Substitutions in a nanobody against a Photobacterium TonB C-terminal domain-containing protein

The target was a TonB C-terminal domain-containing protein from Photobacterium, possibly a single domain of it.

Target sequence: MRHFLIVLFIMFSVSACSSRQDECNTVNNCAAKVVNRIQQNLILEQDYYGKKAVVNLSLDNKSNLEYVEVVENNGGPSFEKAIIKAVSSTFPYEPLLTLSESEYSEFMDIKLTITPFK

Starting nanobody, numbered sequentially along the chain: EVQLVESGGGLVQAGGSLRLSCAASGRTDDLLVMGWFRQAPGKERTFVARIWVYGGSTYYADSVKGRFTISRDNAKNTVYLQMNSLKPEDTAIYYCAALVSAGKNFKYDYWGQGTQVTVSS

This is the structural model for those sequences.
């Protein structure tokens, strides 16, 4: 009986920590998650290193991607396509919807600078 | 080049449902967005819904929100428009469209021939 109670406490603590680690709950933490997801989805080629792109994107109130626009790019058309694929693959991102309305509004219009380094 | 072929149109009573399909073929690896438009008799073609090929983000015209659902199957070459609670004003030719370039304007590059949807009262 007492061994069972100790095991339940440990299991609950691990589960709670894992759930909180997999979710975002602040603007800064959620921004880091979004950036990391975009980076994971961005397929880089050797000729992109040292290049720069600036990207505007917008989300609706359900974290769906409304648009993405590459407004600066010195890495060529394939770099632009890779960026658009990475951004579109990242959304919708439902963990953002746990933020308050005012916090979520920080993500409705996003500007990114992408500068791949080795 | 990309070919788009719509199917699933027909005659349905008001309150009924239809599911439209749009099969994409040809050079489909550059597709970014697929969508549906409609044109009622004597009217301009108007936007209905779109879906991003990557990630699956969706957007709907206000007139169809909550009644229509756009989706894409796992094969990634076919999009669907599930139309529920149909009304006579939904009567139109429905066109599938596809876009290979991004931007705010959504200038669609490819269009299907259209499928007729008629909703009787």
């Amino acid at each position: 009986m007492r061994h069972f109670l100790i095991v339940l406490f440990i299991m609950f603590s691990v589960s709670a920590c894992s759930s909180r680690q997999d979710e975002c709950n602040t603007v800064n933490n959620c921004a880091a998650k979004v950036v990391n997801r975009i980076q994971q989805n961005l397929i880089l080629e050797q000729d992109y290193y040292g290049k720069k792109a600036v990207v505007n994107l917008s989300l609706d109130n359900k974290s769906n991607l409304e648009y993405v626009e590459v407004v600066e790019n010195n890495g060529g058309p394939s770099f632009e396509k890779a960026i658009i694929k990475a951004v579109s693959s990242t959304f919708p991102y439902e963990p953002l919807l746990t933020l308050s309305e005012s916090e979520y509004s920080e993500f409705m219009d996003i500007k990114l600078t992408i500068t791949p380094f080795k | 080049e990309v070919q788009l072929v719509e199917s699933g149109g027909g005659l349905v009573q008001a309150g009924g449902s239809l599911r439209l399909s749009c099969a994409a073929s040809g050079r489909t690896d550059d597709l970014l967005v697929m969508g549906w438009f409609r044109q009622a008799p004597g009217k301009e073609r108007t936007f209905v819904a779109r879906i991003w090929v990557y990630g699956g983000s969706t957007y709907y015209a206000d007139s169809v929100k909550g009644r229509f659902t756009i989706s894409r199957d796992n094969a990634k070459n076919t999009v669907y428009l599930q139309m529920n609670s149909l009304k006579p004003e939904d009567t139109a030719i429905y066109y599938c469209a596809a876009l290979v370039s991004a931007g705010k304007n959504f200038k669609y590059d490819y269009w299907g021939q259209g499928t007729q949807v008629t909703v009787s009262s």

All structures and effects described here were predicted by computation, and none was measured experimentally.

The first step introduced Asp29Thr and Asp30Tyr into CDR1 of the nanobody, a pair expected to reduce affinity greatly. Asp30 had formed a salt bridge with Lys81 on the target's helix, whereas Asp29 had only grazed target Lys85. The variant could not be placed on the target with confidence. Removing negative charge beside these lysines was a plausible cause, and the starting design remained the current lead.

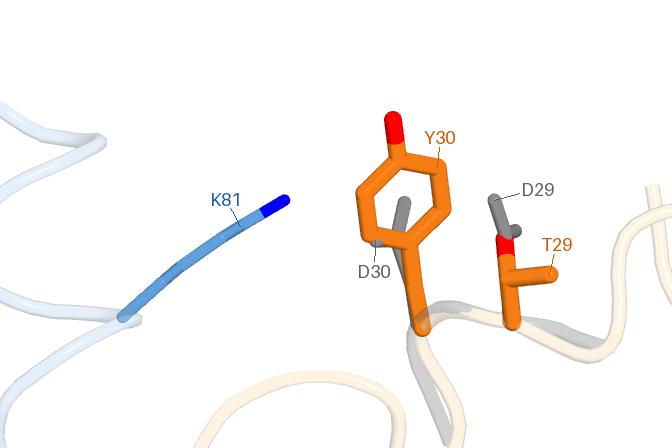
Asp30Tyr and Asp29Thr near target Lys81, overlaid on the earlier pose, with old side chains gray, new ones orange and target residues blue. In every panel, a dashed line is a polar contact in that particular model; the discussion ignores those that don't recur across predictions.

The next step combined Asp29Val, Ser57Gly and Lys104Ser and was predicted to be strongly deleterious. In CDR2, Ser57 had rested against target Asn64 and Leu65 and hydrogen-bonded to the Leu65 backbone. In CDR3, Lys104 had lain against target Tyr67. Glycine has no hydroxyl and serine lacks the reach of lysine, so either loss could explain why no reliable binding mode emerged. The variant was discarded.

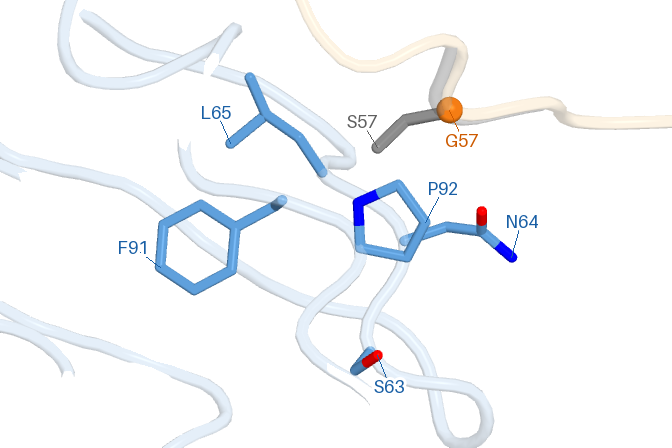
Ser57Gly overlaid on the earlier pose, beside target Asn64, Leu65 and Phe91.

Leu32Tyr with Lys104Arg was expected to enhance affinity. Tyr32 in CDR1 packed against target Ile84, as the leucine had. Arg104 kept the packing on target Tyr67, added a hydrogen bond to it, and reached target Glu69, making both close contact and a salt bridge. The broad guanidinium group suits neighboring aromatic and acidic residues, although its contribution could not be separated from that of Tyr32. The nanobody's Arg50 lost a hydrogen bond to the backbone of target Glu66, but the variant became the current lead.

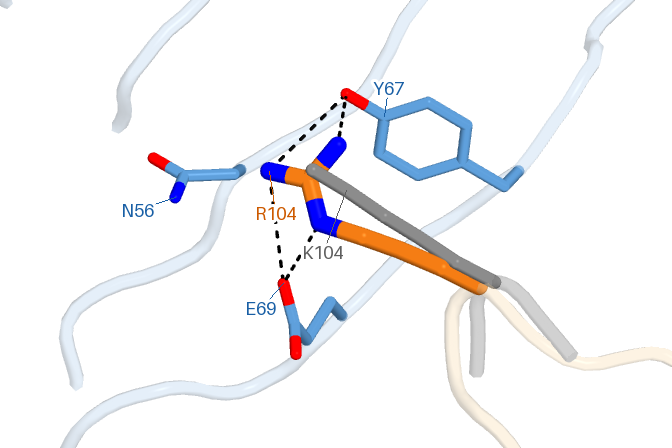
Lys104Arg beside target Tyr67 and Glu69.

Tyr32Ser and Arg104Gly, at the same positions, were predicted to diminish binding sharply. Serine offers little surface to cover target Ile84, and glycine has no side chain to engage target Tyr67 or Glu69. The model found no dependable pose, probably because contacts with the target's helix and strand were stripped away together. Neither substitution was kept.

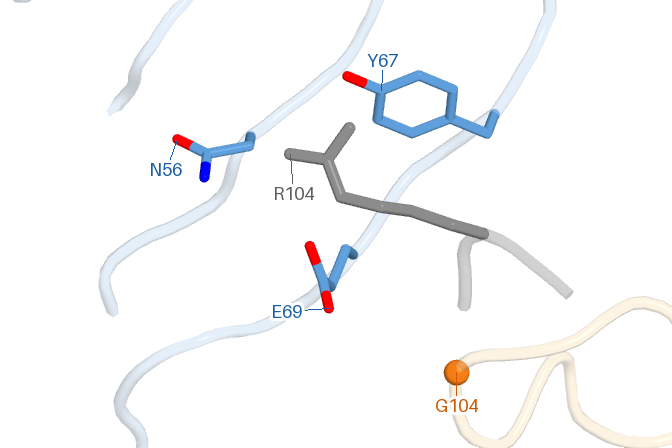
Arg104Gly overlaid on the earlier pose, near target Tyr67 and Glu69.

The following step paired Tyr32Leu with Asn105Asp and was expected to hurt. Leu32 still lay against target Ile84, and CDR3 position 105 made no stable contact as either residue. Arg104, however, no longer packed against target Glu69. The smaller side chain at position 32 may have supported the interface less well, or the new aspartate may have disturbed its neighbor. The current lead was unchanged.

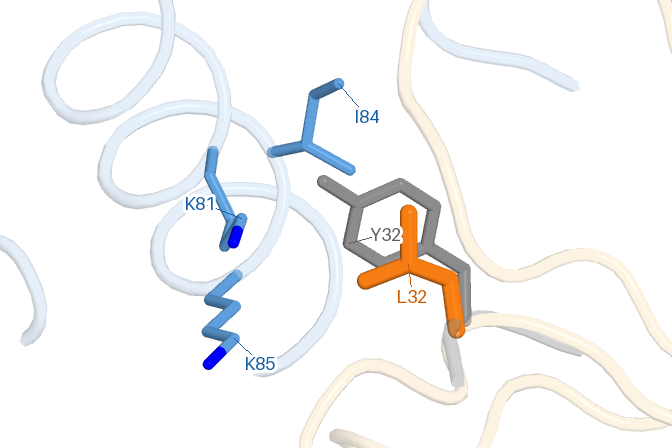
Tyr32Leu beside target Lys81, Ile84 and Lys85.

Tyr54Phe, Gly55Leu and Ala102Gly together were predicted to be highly deleterious. Tyr54 in CDR2 had covered Lys85, Ser88 and Ser89 of the target's helix, Gly55 had skimmed the end of that helix and the following loop, and Ala102 in CDR3 had touched target Ile84. The resulting complex was too uncertain to interpret, and the variant was dropped. Phenylalanine kept the ring, so the missing hydroxyl, crowding by leucine or loss of the alanine methyl group were the likelier causes.

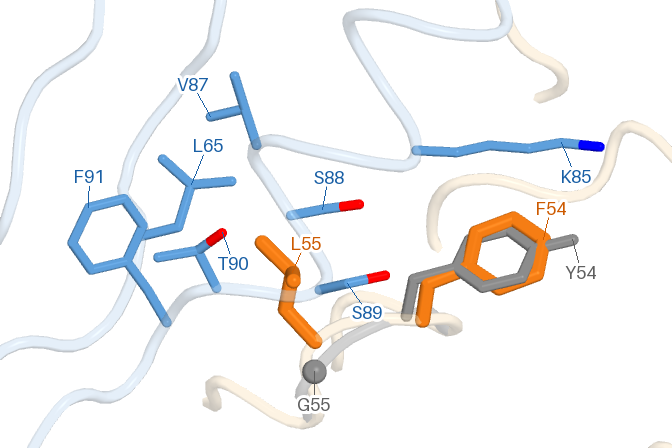
Tyr54Phe and Gly55Leu overlaid on the earlier pose, near target Lys85, Ser88, Ser89 and Phe91.

For Tyr54His, Gly56Arg and Ser57Asp, a large reduction in affinity was expected. Histidine offered a smaller ring to the target's helix, arginine added bulk where Gly56 had brushed target Phe91 and Pro92, and aspartate replaced the serine that bonded to the backbone of target Leu65. A carboxylate cannot donate a hydrogen bond and is costly to bury against leucine. With no credible pose to distinguish these explanations, all three substitutions were set aside.

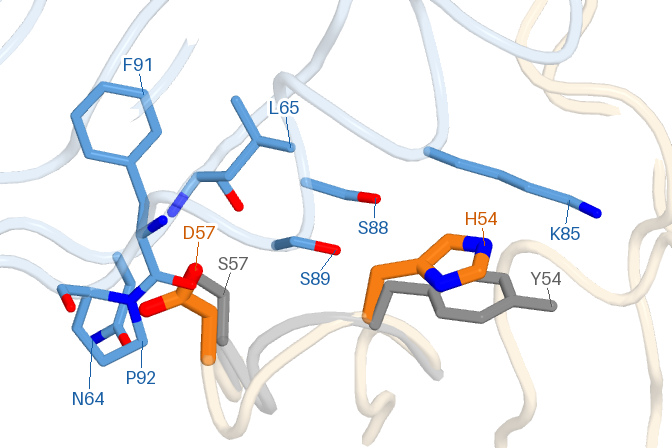
Ser57Asp and Tyr54His overlaid on the earlier pose, near target Asn64, Leu65, Lys85 and Ser88.

Val53Ile in CDR2, with Leu99Ala and Asn105Asp in CDR3, was predicted to boost binding. None of these positions made a lasting contact with the target before or after substitution, yet the nanobody's Trp52 gained packing against target Tyr67. The loops may have settled differently, though the contacts did not reveal which substitution mattered. Asn105Asp, which had earlier accompanied Tyr32Leu, was evidently tolerable in this combination. The variant became the current lead.

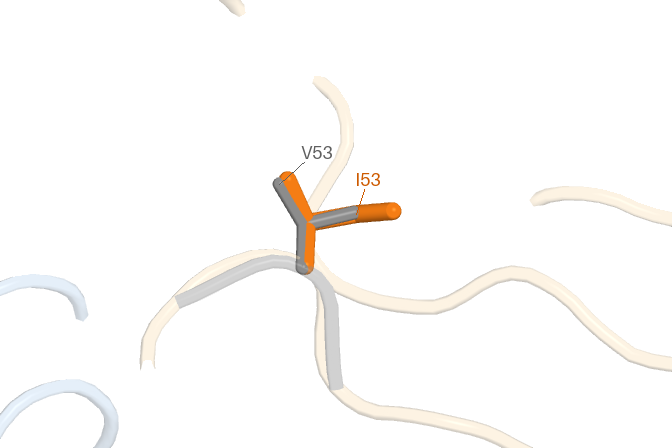
Val53Ile, with no target residue close enough to be drawn.

A step comprising Trp52Tyr, Thr58Asp and Phe106Tyr was expected to hurt considerably. Trp52 in CDR2 had spanned target Leu65, Tyr67, Val68 and Ser88 and hydrogen-bonded to the Leu65 backbone. Thr58 had bonded through its own backbone to target Asn64, while Phe106 in CDR3 had scarcely reached target Glu66. The variant had no well-defined pose and was rejected. Tyrosine probably could not reproduce both the breadth of the indole and the position of its hydrogen-bond donor, although the other substitutions may have contributed.

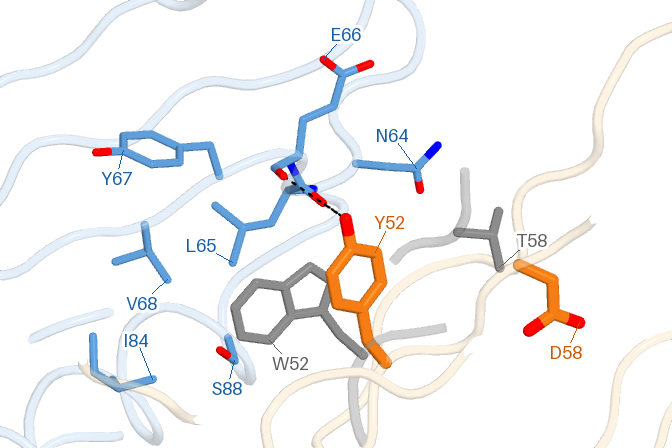
Trp52Tyr and Thr58Asp near target Asn64, Leu65, Tyr67, Val68 and Ser88.

Tyr54Asn and Gly56Asp were predicted to diminish binding severely. Asparagine removed the aromatic surface that had lain across target Lys85, Ser88 and Ser89, and aspartate put a charge near the nonpolar target residues Phe91 and Pro92. Replacing glycine may also have strained the CDR2 turn. The variant's position on the target was left unresolved, and the current lead stood.

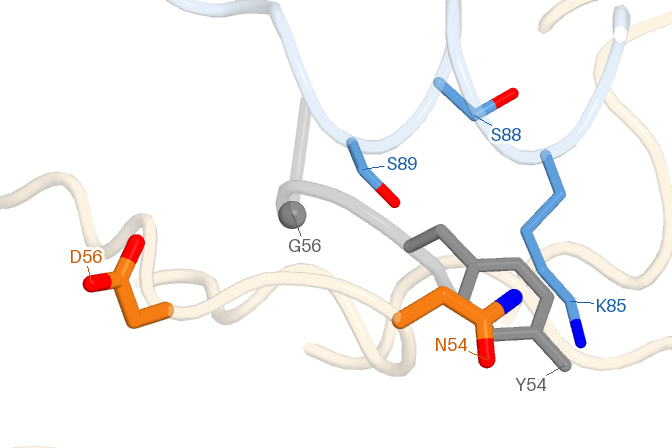
Tyr54Asn and Gly56Asp near target Lys85, Ser88 and Ser89.

Ser57Asp was next combined with Arg104Gly, with a strongly deleterious predicted effect. In the current lead, Ser57 hydrogen-bonded to the backbones of target Leu65 and Phe91, and Arg104 engaged target Tyr67 and Glu69. Aspartate was presumably a poor fit for that close backbone environment, and glycine could make none of the arginine's side-chain contacts. Again no trustworthy complex was obtained, and the pair was not retained.

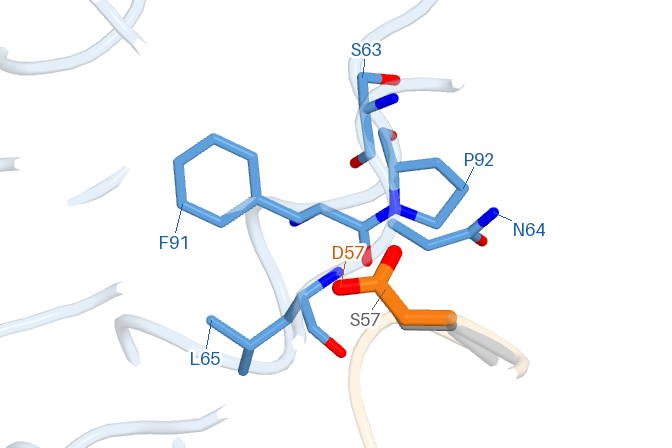
Ser57Asp overlaid on the earlier pose, beside target Asn64, Leu65 and Phe91.

Tyr59Lys together with Arg104Lys was expected to help. Tyr59 in CDR2 had made no persistent contact, but the lysine formed a salt bridge with target Glu66, and the nanobody's Arg50 gained one with the same glutamate. Lys104 still packed against target Tyr67 but gave up the hydrogen bond to it and the interaction with target Glu69. Positive charge around Glu66 apparently outweighed those losses, which also suggested that reaching Glu69 was optional. This variant became the current lead.

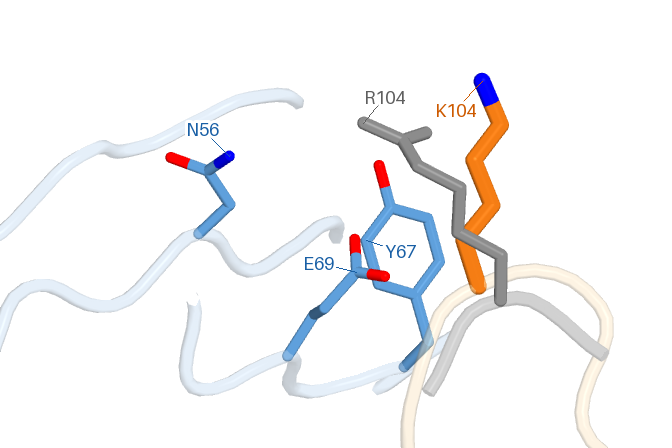
Arg104Lys beside target Tyr67 and Glu69.

Affinity was expected to fall steeply with Tyr32Leu and Lys104Ser. Leu32 still met target Ile84 and Ser104 still met target Tyr67, but Trp52 of the nanobody lost its packing against Tyr67. Smaller side chains can keep a contact while covering less surface, which may have loosened the fit. The contacts alone did not account for the size of the effect, and the variant was abandoned.

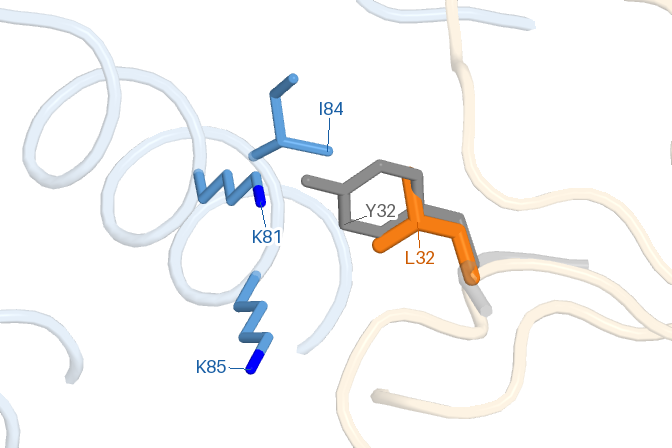
Tyr32Leu near target Ile84 and the neighboring Lys81 and Lys85.

The combination of Asp29Glu, Tyr32Met and Tyr54Trp was predicted to be deleterious. Glu29 just reached target Lys85, Met32 lay against target Ile84 and Lys85, and Asp30 gained packing on target Lys81. Trp54, however, kept only Lys85 and left target Ser88 and Ser89, while Ala102 lost contact with Ile84. The larger ring seemed to fit the helix less well than tyrosine, though its effect was not isolated. The current lead was retained.

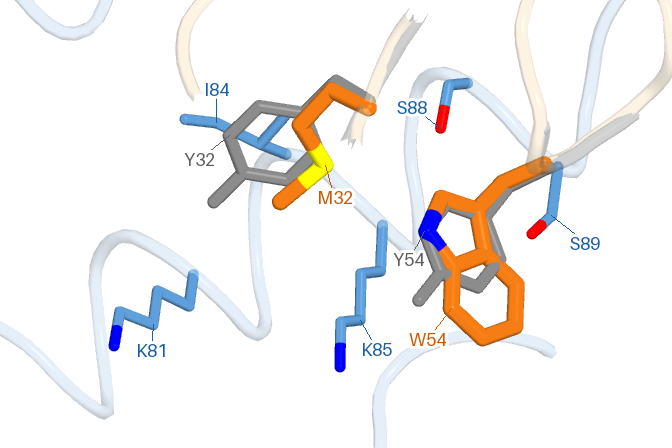
Tyr54Trp and Tyr32Met beside target Ile84, Lys85, Ser88 and Ser89.

Asp29Tyr, Ser57Leu and Lys104Met were expected to hurt badly. Asp29 had no stable contact in the current lead, and methionine could in principle have packed against target Tyr67 as lysine had, albeit without the charge. Leucine at position 57 was the most suspect, since it replaced a small hydroxyl-bearing residue fitted against the backbones of target Leu65 and Phe91. No convincing pose was available to check this, and the variant was not pursued.

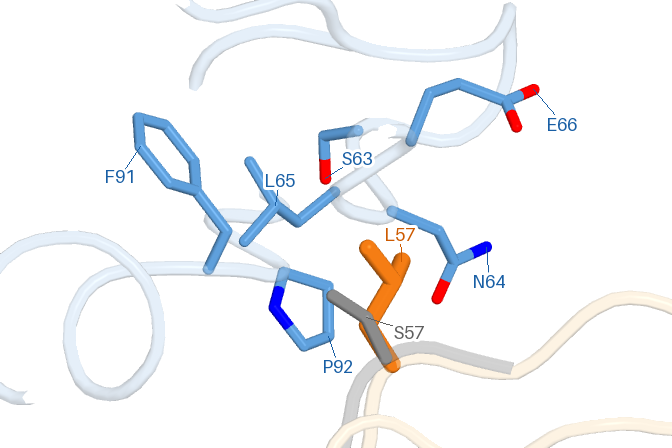
Ser57Leu overlaid on the earlier pose, near target Asn64, Leu65 and Phe91.

Pairing Tyr54Ser with Ser57Leu was predicted to diminish binding greatly. These substitutions removed the ring that covered the target's helix and added bulk beside target Asn64 and Leu65. CDR2 probably needed the opposite arrangement, large at position 54 and small at position 57. The variant could not be positioned reliably, and the current lead stayed in place.

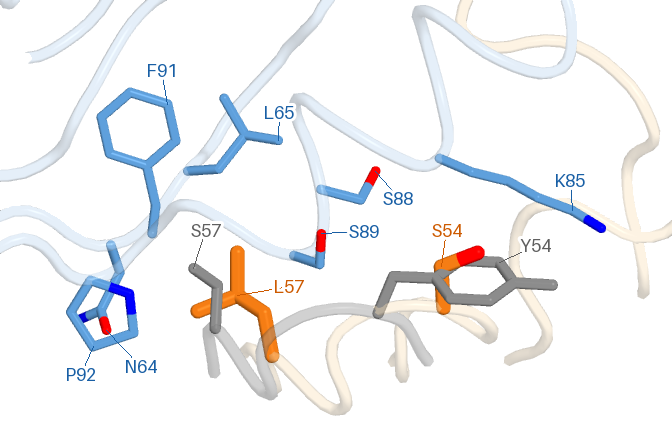
Ser57Leu and Tyr54Ser near target Asn64, Leu65, Lys85 and Ser88.

Asp30Tyr and Ser57Thr were expected to reduce affinity substantially. Tyr30 made only glancing contact with target Lys81, although Asp29 took over the salt bridge and added a backbone hydrogen bond. Thr57 still touched target Asn64 but lost the packing on Leu65 and the bonds to the Leu65 and Phe91 backbones. Thr58 also lost its bond to target Asn64, and Ala102 its contact with target Ile84. Because threonine retains a hydroxyl, these losses suggested that even an extra methyl group was too much at position 57. The pair was discarded.

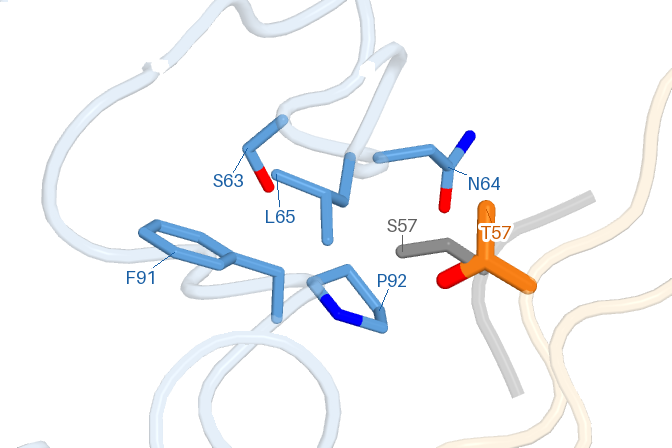
Ser57Thr beside target Asn64, Leu65 and Phe91.

Restoring two starting residues through Tyr32Leu and Lys59Tyr was predicted to be strongly deleterious. Leu32 still touched target Ile84, but Tyr59 made no stable contact, and target Glu66 lost its salt bridges to both position 59 and Arg50. In CDR3, Ala102 left target Ile84 and Gly103 lost a main-chain hydrogen bond with target Val68. The result supported the joint value of Tyr32 and Lys59, and both were kept.

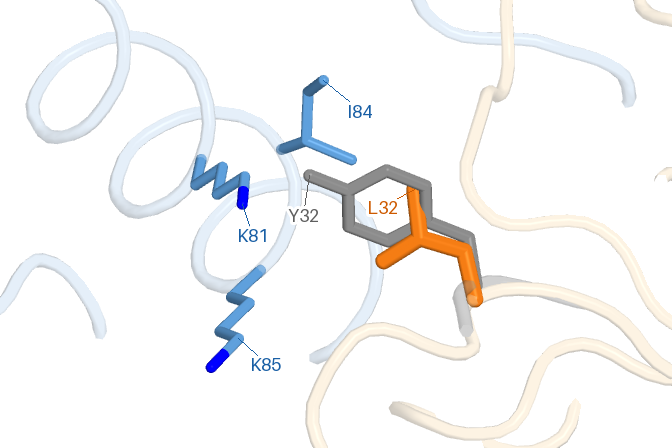
Tyr32Leu shown with target Lys81, Ile84 and Lys85.

The best design was therefore the lead produced by Tyr59Lys and Arg104Lys. It differed from the start by Leu32Tyr, Val53Ile, Tyr59Lys, Leu99Ala and Asn105Asp, had a confidently modelled interface, and was predicted to bind far better than the starting nanobody.

Final sequence: EVQLVESGGGLVQAGGSLRLSCAASGRTDDLYVMGWFRQAPGKERTFVARIWIYGGSTKYADSVKGRFTISRDNAKNTVYLQMNSLKPEDTAIYYCAAAVSAGKDFKYDYWGQGTQVTVSS

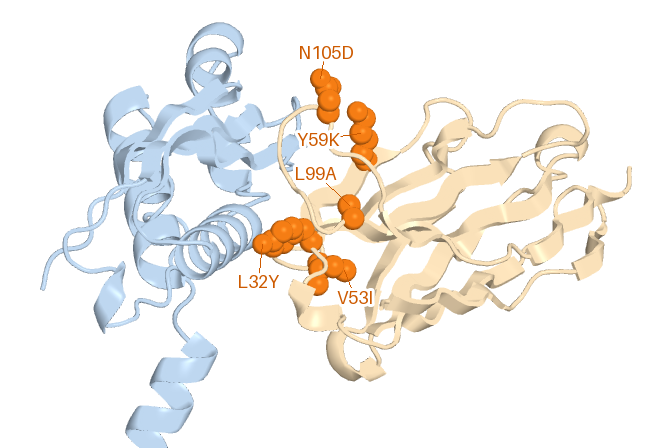
The final complex, with the target pale blue, the nanobody pale orange and side chains that differ from the start as orange spheres.

For this target, the predictions favored a binder that covered the helix, the strand and the adjoining loops together. CDR2 carried much of the interface. It did best with tryptophan at position 52 across target Leu65, Tyr67, Val68 and Ser88, tyrosine at position 54 on target Lys85, Ser88 and Ser89, and serine at position 57 against the backbones of target Leu65 and Phe91. Tyr32 and Ala102 covered target Ile84, while the binder's main chain bonded to target Asn64 through Thr58 and to target Val68 through Ala102 and Gly103.

The predictions also favored complementary charges around this core: Asp30 opposite target Lys81, Arg50 and Lys59 opposite target Glu66, and a long basic residue at position 104 along target Tyr67. They disfavored variants that shrank positions 32 or 104, removed the charge at position 30, replaced Trp52 or Tyr54, added side chains at Gly55 or Gly56, or put glycine, aspartate, leucine or threonine at position 57. Since substitutions were always made in groups, these preferences remained inferences from recurring patterns and modelled contacts.